# Designing a minibinder for a Propionibacteriaceae flavodoxin domain-containing protein

Target sequence: MPRILIVYSTRAGSTAHVANLLSNQFRTLGHDVGVASASADPAPNGEDLFVVGSGILASHWNKEALDWLREHQRQLAGRVALFNVCLTAQDPARRDEALEFNAEACGIVAPLASQTFAGKFKPEKVGFAQRLLLRAMRQKPQDHIDPAAIVGWARDLADAHL

Starting binder sequence: QKFDKYELLDLINYLSEIANNPGSEDYEDDLDEALEDIDLAYDYLREDYDPEMEKVLKEFKEFRKEFKKMKKEYKKKKKKR

This is the structural model for those sequences.
Amino acid sequence: MPRILIVYSTRAGSTAHVANLLSNQFRTLGHDVGVASASADPAPNGEDLFVVGSGILASHWNKEALDWLREHQRQLAGRVALFNVCLTAQDPARRDEALEFNAEACGIVAPLASQTFAGKFKPEKVGFAQRLLLRAMRQKPQDHIDPAAIVGWARDLADAHL
Amino acid sequence: QKFDKYELLDLINYLSEIANNPGSEDYEDDLDEALEDIDLAYDYLREDYDPEMEKVLKEFKEFRKEFKKMKKEYKKKKKKR
């Protein structure tokens, strides 16, 4: 039974949601899956595949995920796939920009695959100033998480590398 | 550093999550990071002037005030331990 470790760093929950969808699909395919936040500092333990993801802020991966990659890059070599979750990815015309957000992580490890997924925008219980800001930007809650794309990518990774 | 519409929305998502989870395990570190990111977004919006962005810039000033207040309130609660 192939063993998979999914490591993620999330600020608003979308990346954790994507990691859980990936995990559910790998388990459906018959794989043994561990899921952990990068901040929990999970240790690689001879897994057949590592899937490492981060949310994006200011065009960058979260520091915790990058630090985790640097610390473990030797154990990950040749067995890691990378993804990010960001709102930019919801626009098909901007997919290449969203993929470029993985560039720093790709420089730390040589990944088997690099992917981007759309997240959701659902700010809740923010202050009056934040509500005015959203009105000024003419933005409303949106959910662009695409389970079919996420499930499809998990299947593609398993078919190609497991 | 570049900020566009989607990156500003990603930042607002983060700010909302922090505001909805006061006292979480990483709360103080999240507040510190959020204030740095607000300052970065503010500097970008100010340097890349656009009349439509003037309203957004004004509201980011209010974000900064709100998050500084949240940090101050959290530090008061920590001192009661």

All structures and outcomes described here are computed predictions, not experimental measurements.

## Variant 1

What does Asp37→Tyr, in the binder's second helix, do to the starting complex?

Prediction: It greatly stabilizes the complex. Asp37 rests against target Leu57, while tyrosine covers both Leu57 and Ala58. An aromatic ring probably suits this nonpolar loop patch much better than a carboxylate, which is costly to shield from water. Binder Leu9 loses contact with target Leu87, but the variant still becomes the baseline.

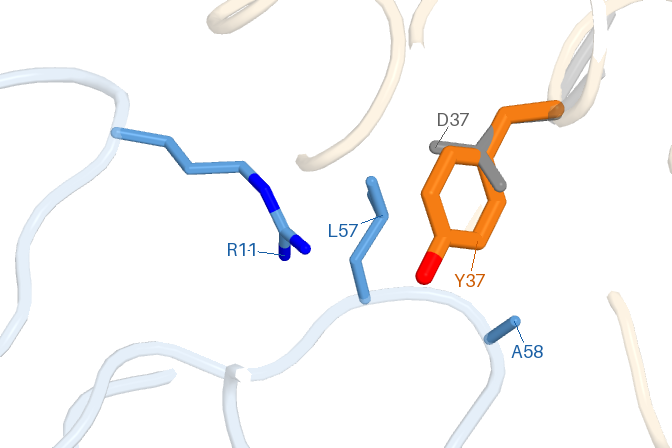
Asp37→Tyr beside target Arg11, Leu57 and Ala58, with the old side chain gray, the new one orange and target residues blue. Dashes in these pictures mark polar contacts in a single prediction; the description keeps to bonds found in a majority of the models.

## Variant 2

How does Asn13→Glu, in the binder's first helix, compare with the baseline?

Prediction: This replacement destabilizes the complex. Asn13 hydrogen-bonds to the backbone of target Lys120 and Lys122 and lies against Phe121. Glutamate keeps the Lys122 bond and Phe121 contact and reaches Ala12, but loses the Lys120 bond. Unlike an amide, its carboxylate cannot donate a hydrogen bond, which may explain the poorer fit. Asn13 stays.

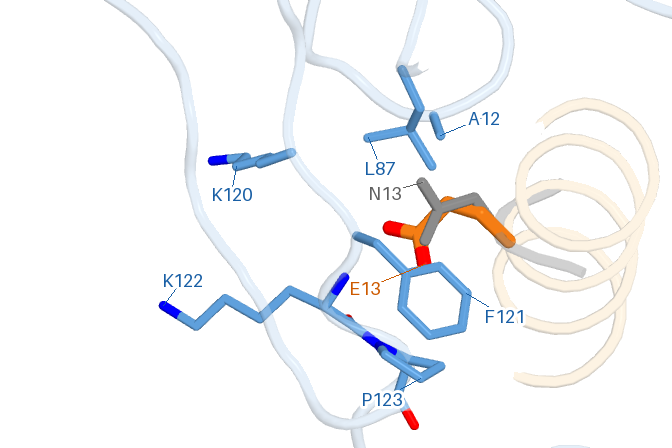
Asn13→Glu with target Ala12, Lys120, Phe121 and Lys122.

## Variant 3

Farther along the same helix, what follows from Asn20→Val?

Prediction: Stability is essentially unchanged. Asn20 only grazes the target loop from Glu124 to Val126, and valine settles against Glu124. A nonpolar group probably gains little beside a charged residue at the rim of the interface. The baseline keeps Asn20.

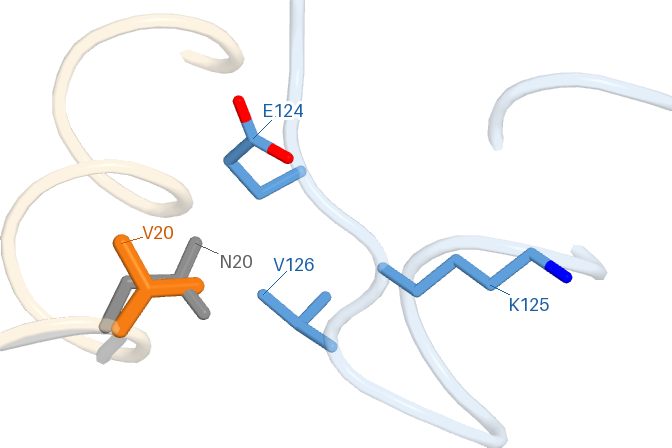
Asn20→Val near target Glu124, Lys125 and Val126.

## Variant 4

What happens when Lys55→Glu reverses a charge in the binder's third helix?

Prediction: The complex is stabilized. Lys55 lies against target Ala136, whereas glutamate only brushes Leu132 and Ala136, and binder Phe60 loses contact with target Leu133. These contacts do not explain the gain, though negative charge may be more comfortable near a target helix that carries several arginines. Glu55 joins Tyr37 in the baseline.

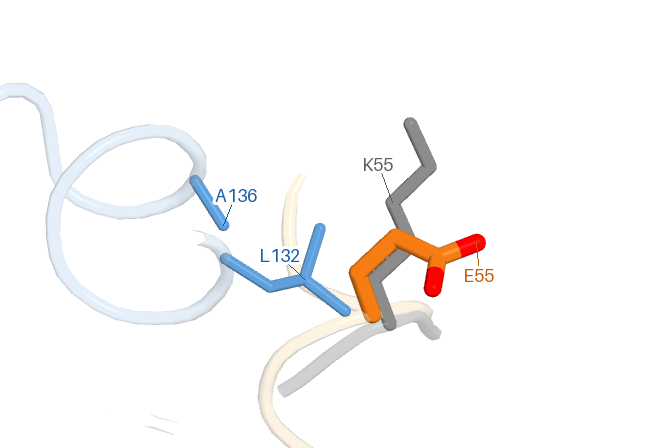
Lys55→Glu beside target Leu132 and Ala136.

## Variant 5

How does the complex respond to Lys5→Tyr, at the start of the binder's first helix?

Prediction: It is destabilized. Tyrosine keeps the lysine's contact with target Met137 and adds packing and a hydrogen bond with Gln139. However, binder Leu8 parts from Met137, and binder Gln1 loses its hydrogen bond to the backbone of target Ala58. Accommodating the ring may shift this end of the binder at a net cost. Lys5 is retained.

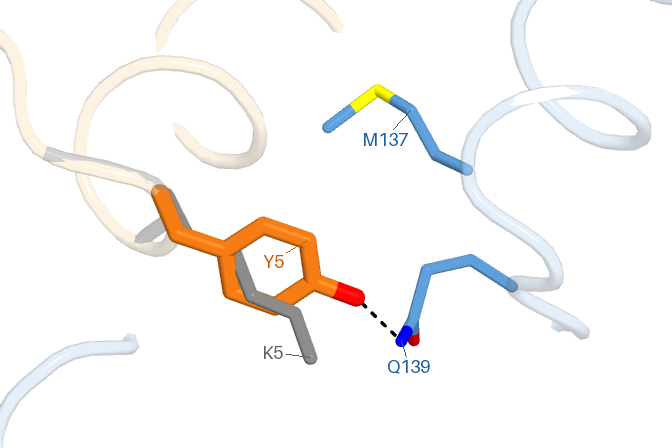
Lys5→Tyr with target Met137 and Gln139.

## Variant 6

What is the effect of Leu15→Tyr, midway along the binder's first helix?

Prediction: The replacement destabilizes the complex. Leu15 has no lasting target contact, while tyrosine reaches target Gln130. Meanwhile, binder Glu7 and Asp10 lose their hydrogen bonds to the backbone of target Ser59 and Leu87, respectively. Leucine may help seat the helix in a way the larger ring cannot, and it remains in the baseline.

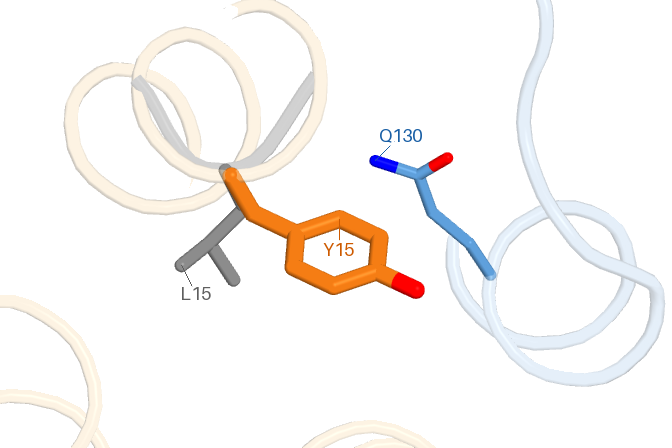
Leu15→Tyr next to target Gln130.

## Variant 7

What comes of Asp4→Asn, in the binder's N-terminal loop?

Prediction: This variant stabilizes the complex. Asp4 forms a salt bridge with target Arg94 but also sits near the like-charged Glu97. Asparagine gives up the bridge and hydrogen-bonds to target Thr88 and Glu97. Turning repulsion into a hydrogen bond appears to outweigh the loss, even though binder Glu7 now lies close to Glu97. Asn4 is carried forward with Tyr37 and Glu55.

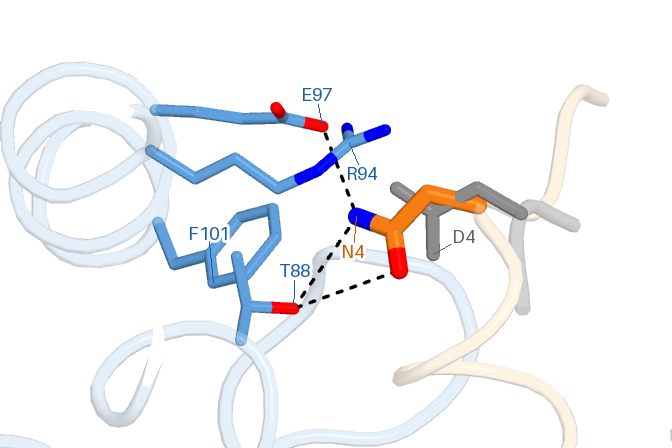
Asp4→Asn among target Thr88, Arg94 and Glu97.

## Variant 8

How does Asn13→Val fare in the binder's first helix?

Prediction: Valine destabilizes the complex. It still touches target Phe121, but its nonpolar side chain cannot reproduce the asparagine's hydrogen bonds to the backbone of Lys120 and Lys122. Together with the glutamate variant, this suggests that the loop favors an amide that can both donate and accept. Asn13 is kept.

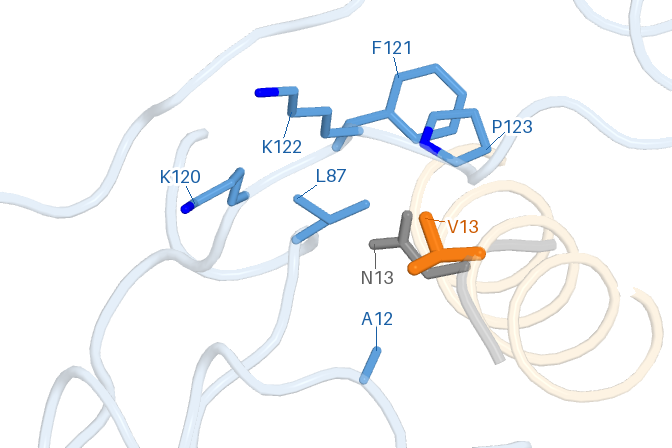
Asn13→Val with target Lys120, Phe121 and Lys122.

## Variant 9

One helical turn onward, what does Ser16→Gln do?

Prediction: It leaves stability about the same. Like serine, glutamine lies against target Pro123 and hydrogen-bonds to the backbone of Glu124. The longer polar side chain seems to do the same job with no added benefit, so the baseline keeps Ser16.

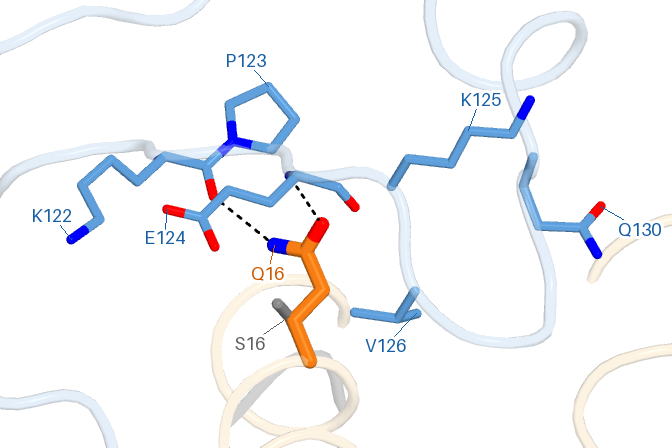
Ser16→Gln beside target Pro123 and Glu124.

## Variant 10

What is the result of Met70→Leu, in the binder's third helix?

Prediction: There is no appreciable change in stability. Neither side chain makes lasting contact with the target, and exchanging similarly sized hydrophobic residues probably disturbs the binder little. Met70 stays.

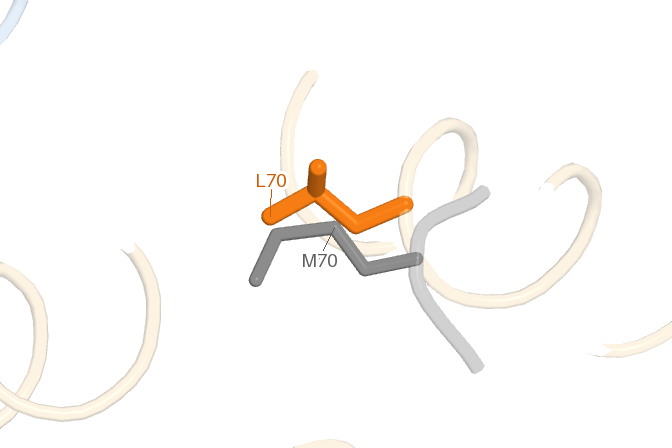
Met70→Leu, with no target residue close enough to be drawn.

## Variant 11

How does Leu8→Val, in the binder's first helix, affect the complex?

Prediction: The complex is destabilized. Both residues touch target Met137, but with valine, binder Gln1 comes away from target Ala58, while binder Ile12 gains contacts with target Gln130 and Leu134. Valine is shorter and less favorable in a helix, so it may fill the space beside Met137 less well and alter how the helix sits. Leu8 is retained.

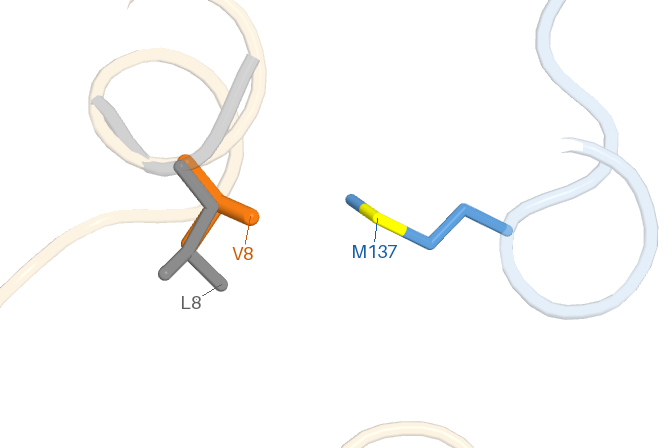
Leu8→Val against target Met137.

## Variant 12

What follows from Ser16→Val in the same binder helix?

Prediction: This replacement destabilizes the complex. Valine contacts target Val126 and Gln130, abandoning both the serine's packing against Pro123 and its hydrogen bond to the Glu124 backbone. A side chain branched so near the backbone may be unable to nestle against this loop as serine and glutamine do. Ser16 remains.

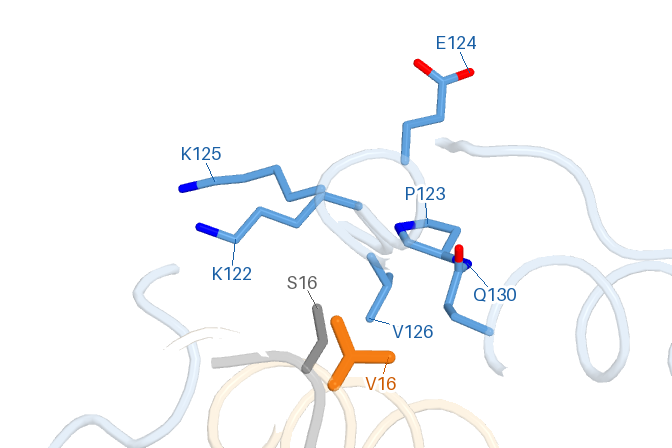
Ser16→Val with target Pro123, Glu124, Val126 and Gln130.

## Variant 13

At the neighboring binder position, what does Leu15→Val do?

Prediction: It destabilizes the complex. Leucine only grazes target Val126 and valine only grazes Gln130, so direct contacts explain little, although binder Gln1 also loses its hold on target Ala58. Since both a larger and a smaller residue fare worse, Leu15 probably matters for the binder's own packing. It stays in the baseline.

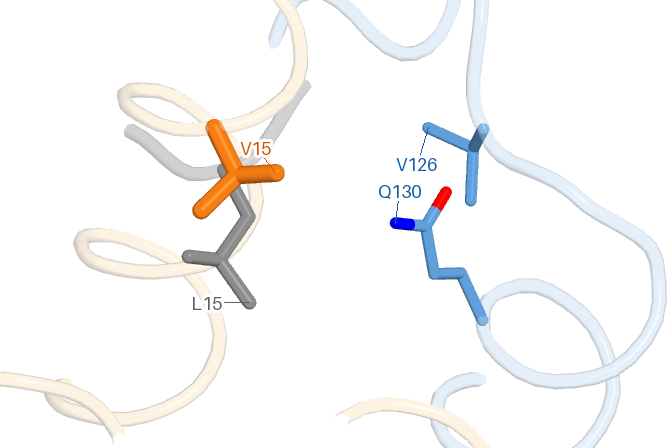
Leu15→Val near target Val126 and Gln130.

## Variant 14

How does Lys5→Arg, in the binder's first helix, compare with the baseline?

Prediction: Arginine destabilizes the complex. Lysine here lightly touches target Met137 and Gln139, and arginine brushes only Met137. As with tyrosine at this position, binder Gln1 loses its hydrogen bond to the backbone of target Ala58. A bulkier end group may unsettle the binder's N-terminus even when the charge is preserved. Lys5 is kept.

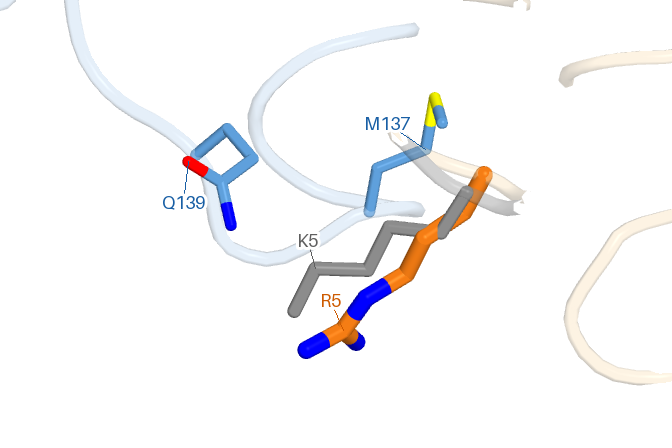
Lys5→Arg near target Met137 and Gln139.

## Variant 15

What happens with Phe67→Ile, in the binder's third helix?

Prediction: The complex is severely destabilized. Neither residue has lasting contact with the target. Elsewhere, binder Ile12 gains a contact with target Leu134 and binder Gln1 loses one with Ala58, which hardly accounts for so large an effect. The phenylalanine ring may brace the binder's helices, holding the binding surface in shape. Phe67 stays.

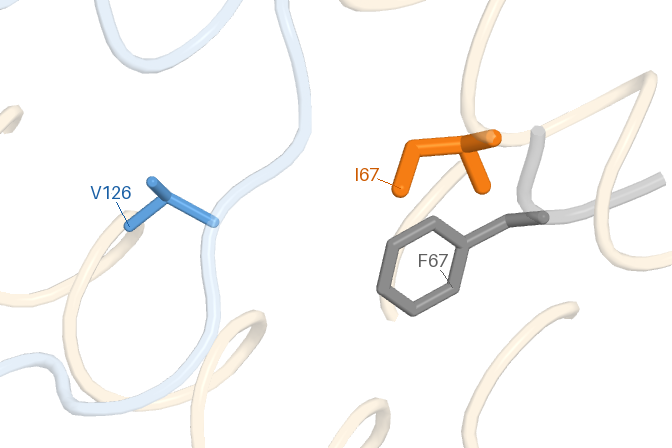
Phe67→Ile with target Val126.

## Variant 16

What is the effect of Tyr6→Glu, early in the binder's first helix?

Prediction: The replacement destabilizes the complex. Tyr6 spreads across target Leu87, Thr88, Gln90, Asp91 and Arg94. Glutamate keeps Leu87 and Thr88 and forms a salt bridge with Arg94, but no longer reaches Gln90 or Asp91. The ring's broad coverage appears to be worth more than the charge pair, and the baseline retains Tyr6.

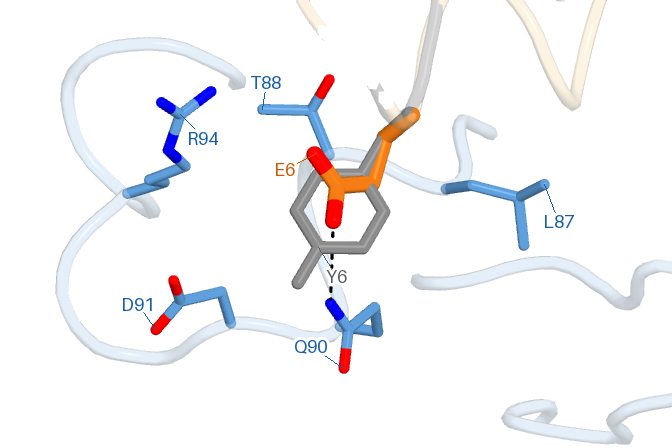
Tyr6→Glu among target Leu87, Thr88, Gln90, Asp91 and Arg94.

## Variant 17

How does the complex respond to Ser16→Tyr, in the binder's first helix?

Prediction: Its stability is largely unaffected. Tyrosine loses the serine's hydrogen bond to the backbone of target Glu124, but stays against Pro123 and adds Gln130. The bond therefore seems replaceable. Serine, glutamine and tyrosine all touch Pro123 and valine does not, suggesting that this contact matters more. With nothing gained, Ser16 stays.

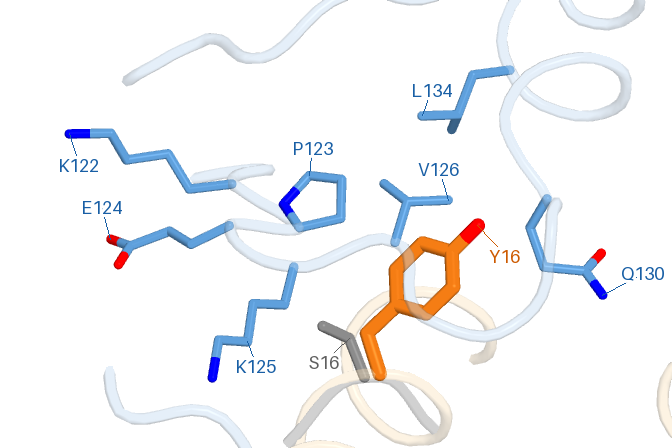
Ser16→Tyr beside target Pro123, Glu124 and Gln130.

## Variant 18

What does Phe3→Ala do in the binder's N-terminal loop?

Prediction: It destabilizes the complex. Phe3 rests on target Ala58, while alanine makes no lasting target contact. Binder Gln1 also loses its packing and backbone hydrogen bond with Ala58, so the ring probably helps anchor the whole N-terminal segment. Phe3 is retained.

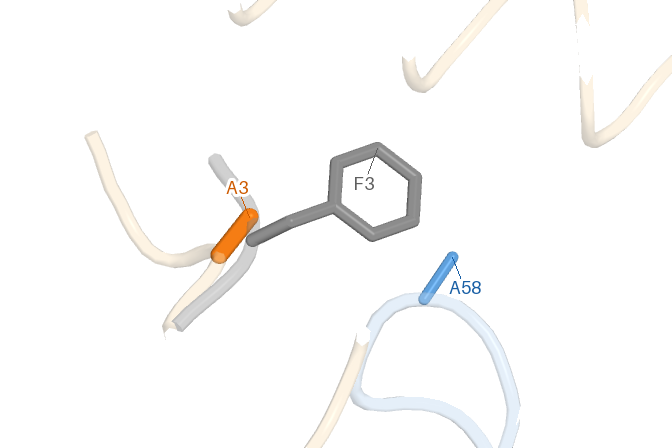
Phe3→Ala near target Ala58.

## The final design

The best design is variant 7, which combines Asp37→Tyr, Lys55→Glu and Asp4→Asn. Its complex is predicted to be far more stable than the starting one, and its interface is modelled with confidence.

Final binder sequence: QKFNKYELLDLINYLSEIANNPGSEDYEDDLDEALEYIDLAYDYLREDYDPEMEEVLKEFKEFRKEFKKMKKEYKKKKKKR

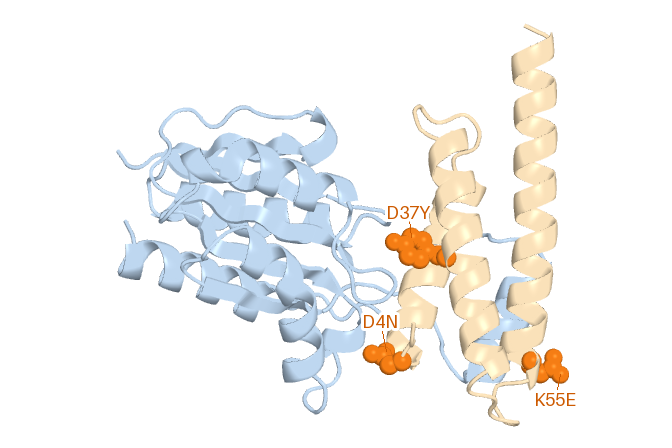
The whole final complex, with the target pale blue, the binder pale orange and the side chains that differ from the start as orange spheres.

## What the predictions favor against this target

The predictions favor aromatic rings at binder positions 3 and 37, covering the target's Leu57–Ala58 loop, and at position 6, spanning the surface from target Leu87 to Arg94. Binder Leu8, Leu9, Ile12, Val56 and Phe63 form a hydrophobic face against target Phe121, Pro123, Val126, Leu133 and Met137, though of these binder residues only Leu8 is tested.

Among polar positions, asparagine is favored at binder position 4, bonding to target Thr88 and Glu97, and at position 13, bonding to the backbone of target Lys120 and Lys122. Glutamate is preferred to lysine at position 55, for reasons the contacts leave open. Position 16 accepts serine, glutamine or tyrosine, each of which touches target Pro123, and positions 20 and 70 tolerate the replacements tried.

The predictions argue against negative charge at binder positions 4, 6, 13 and 37, valine at 8, 13, 15 and 16, tyrosine or arginine at 5, tyrosine at 15 and alanine at 3. They also favor preserving Leu15 and especially Phe67, which have little direct contact with the target but probably support the binder's fold.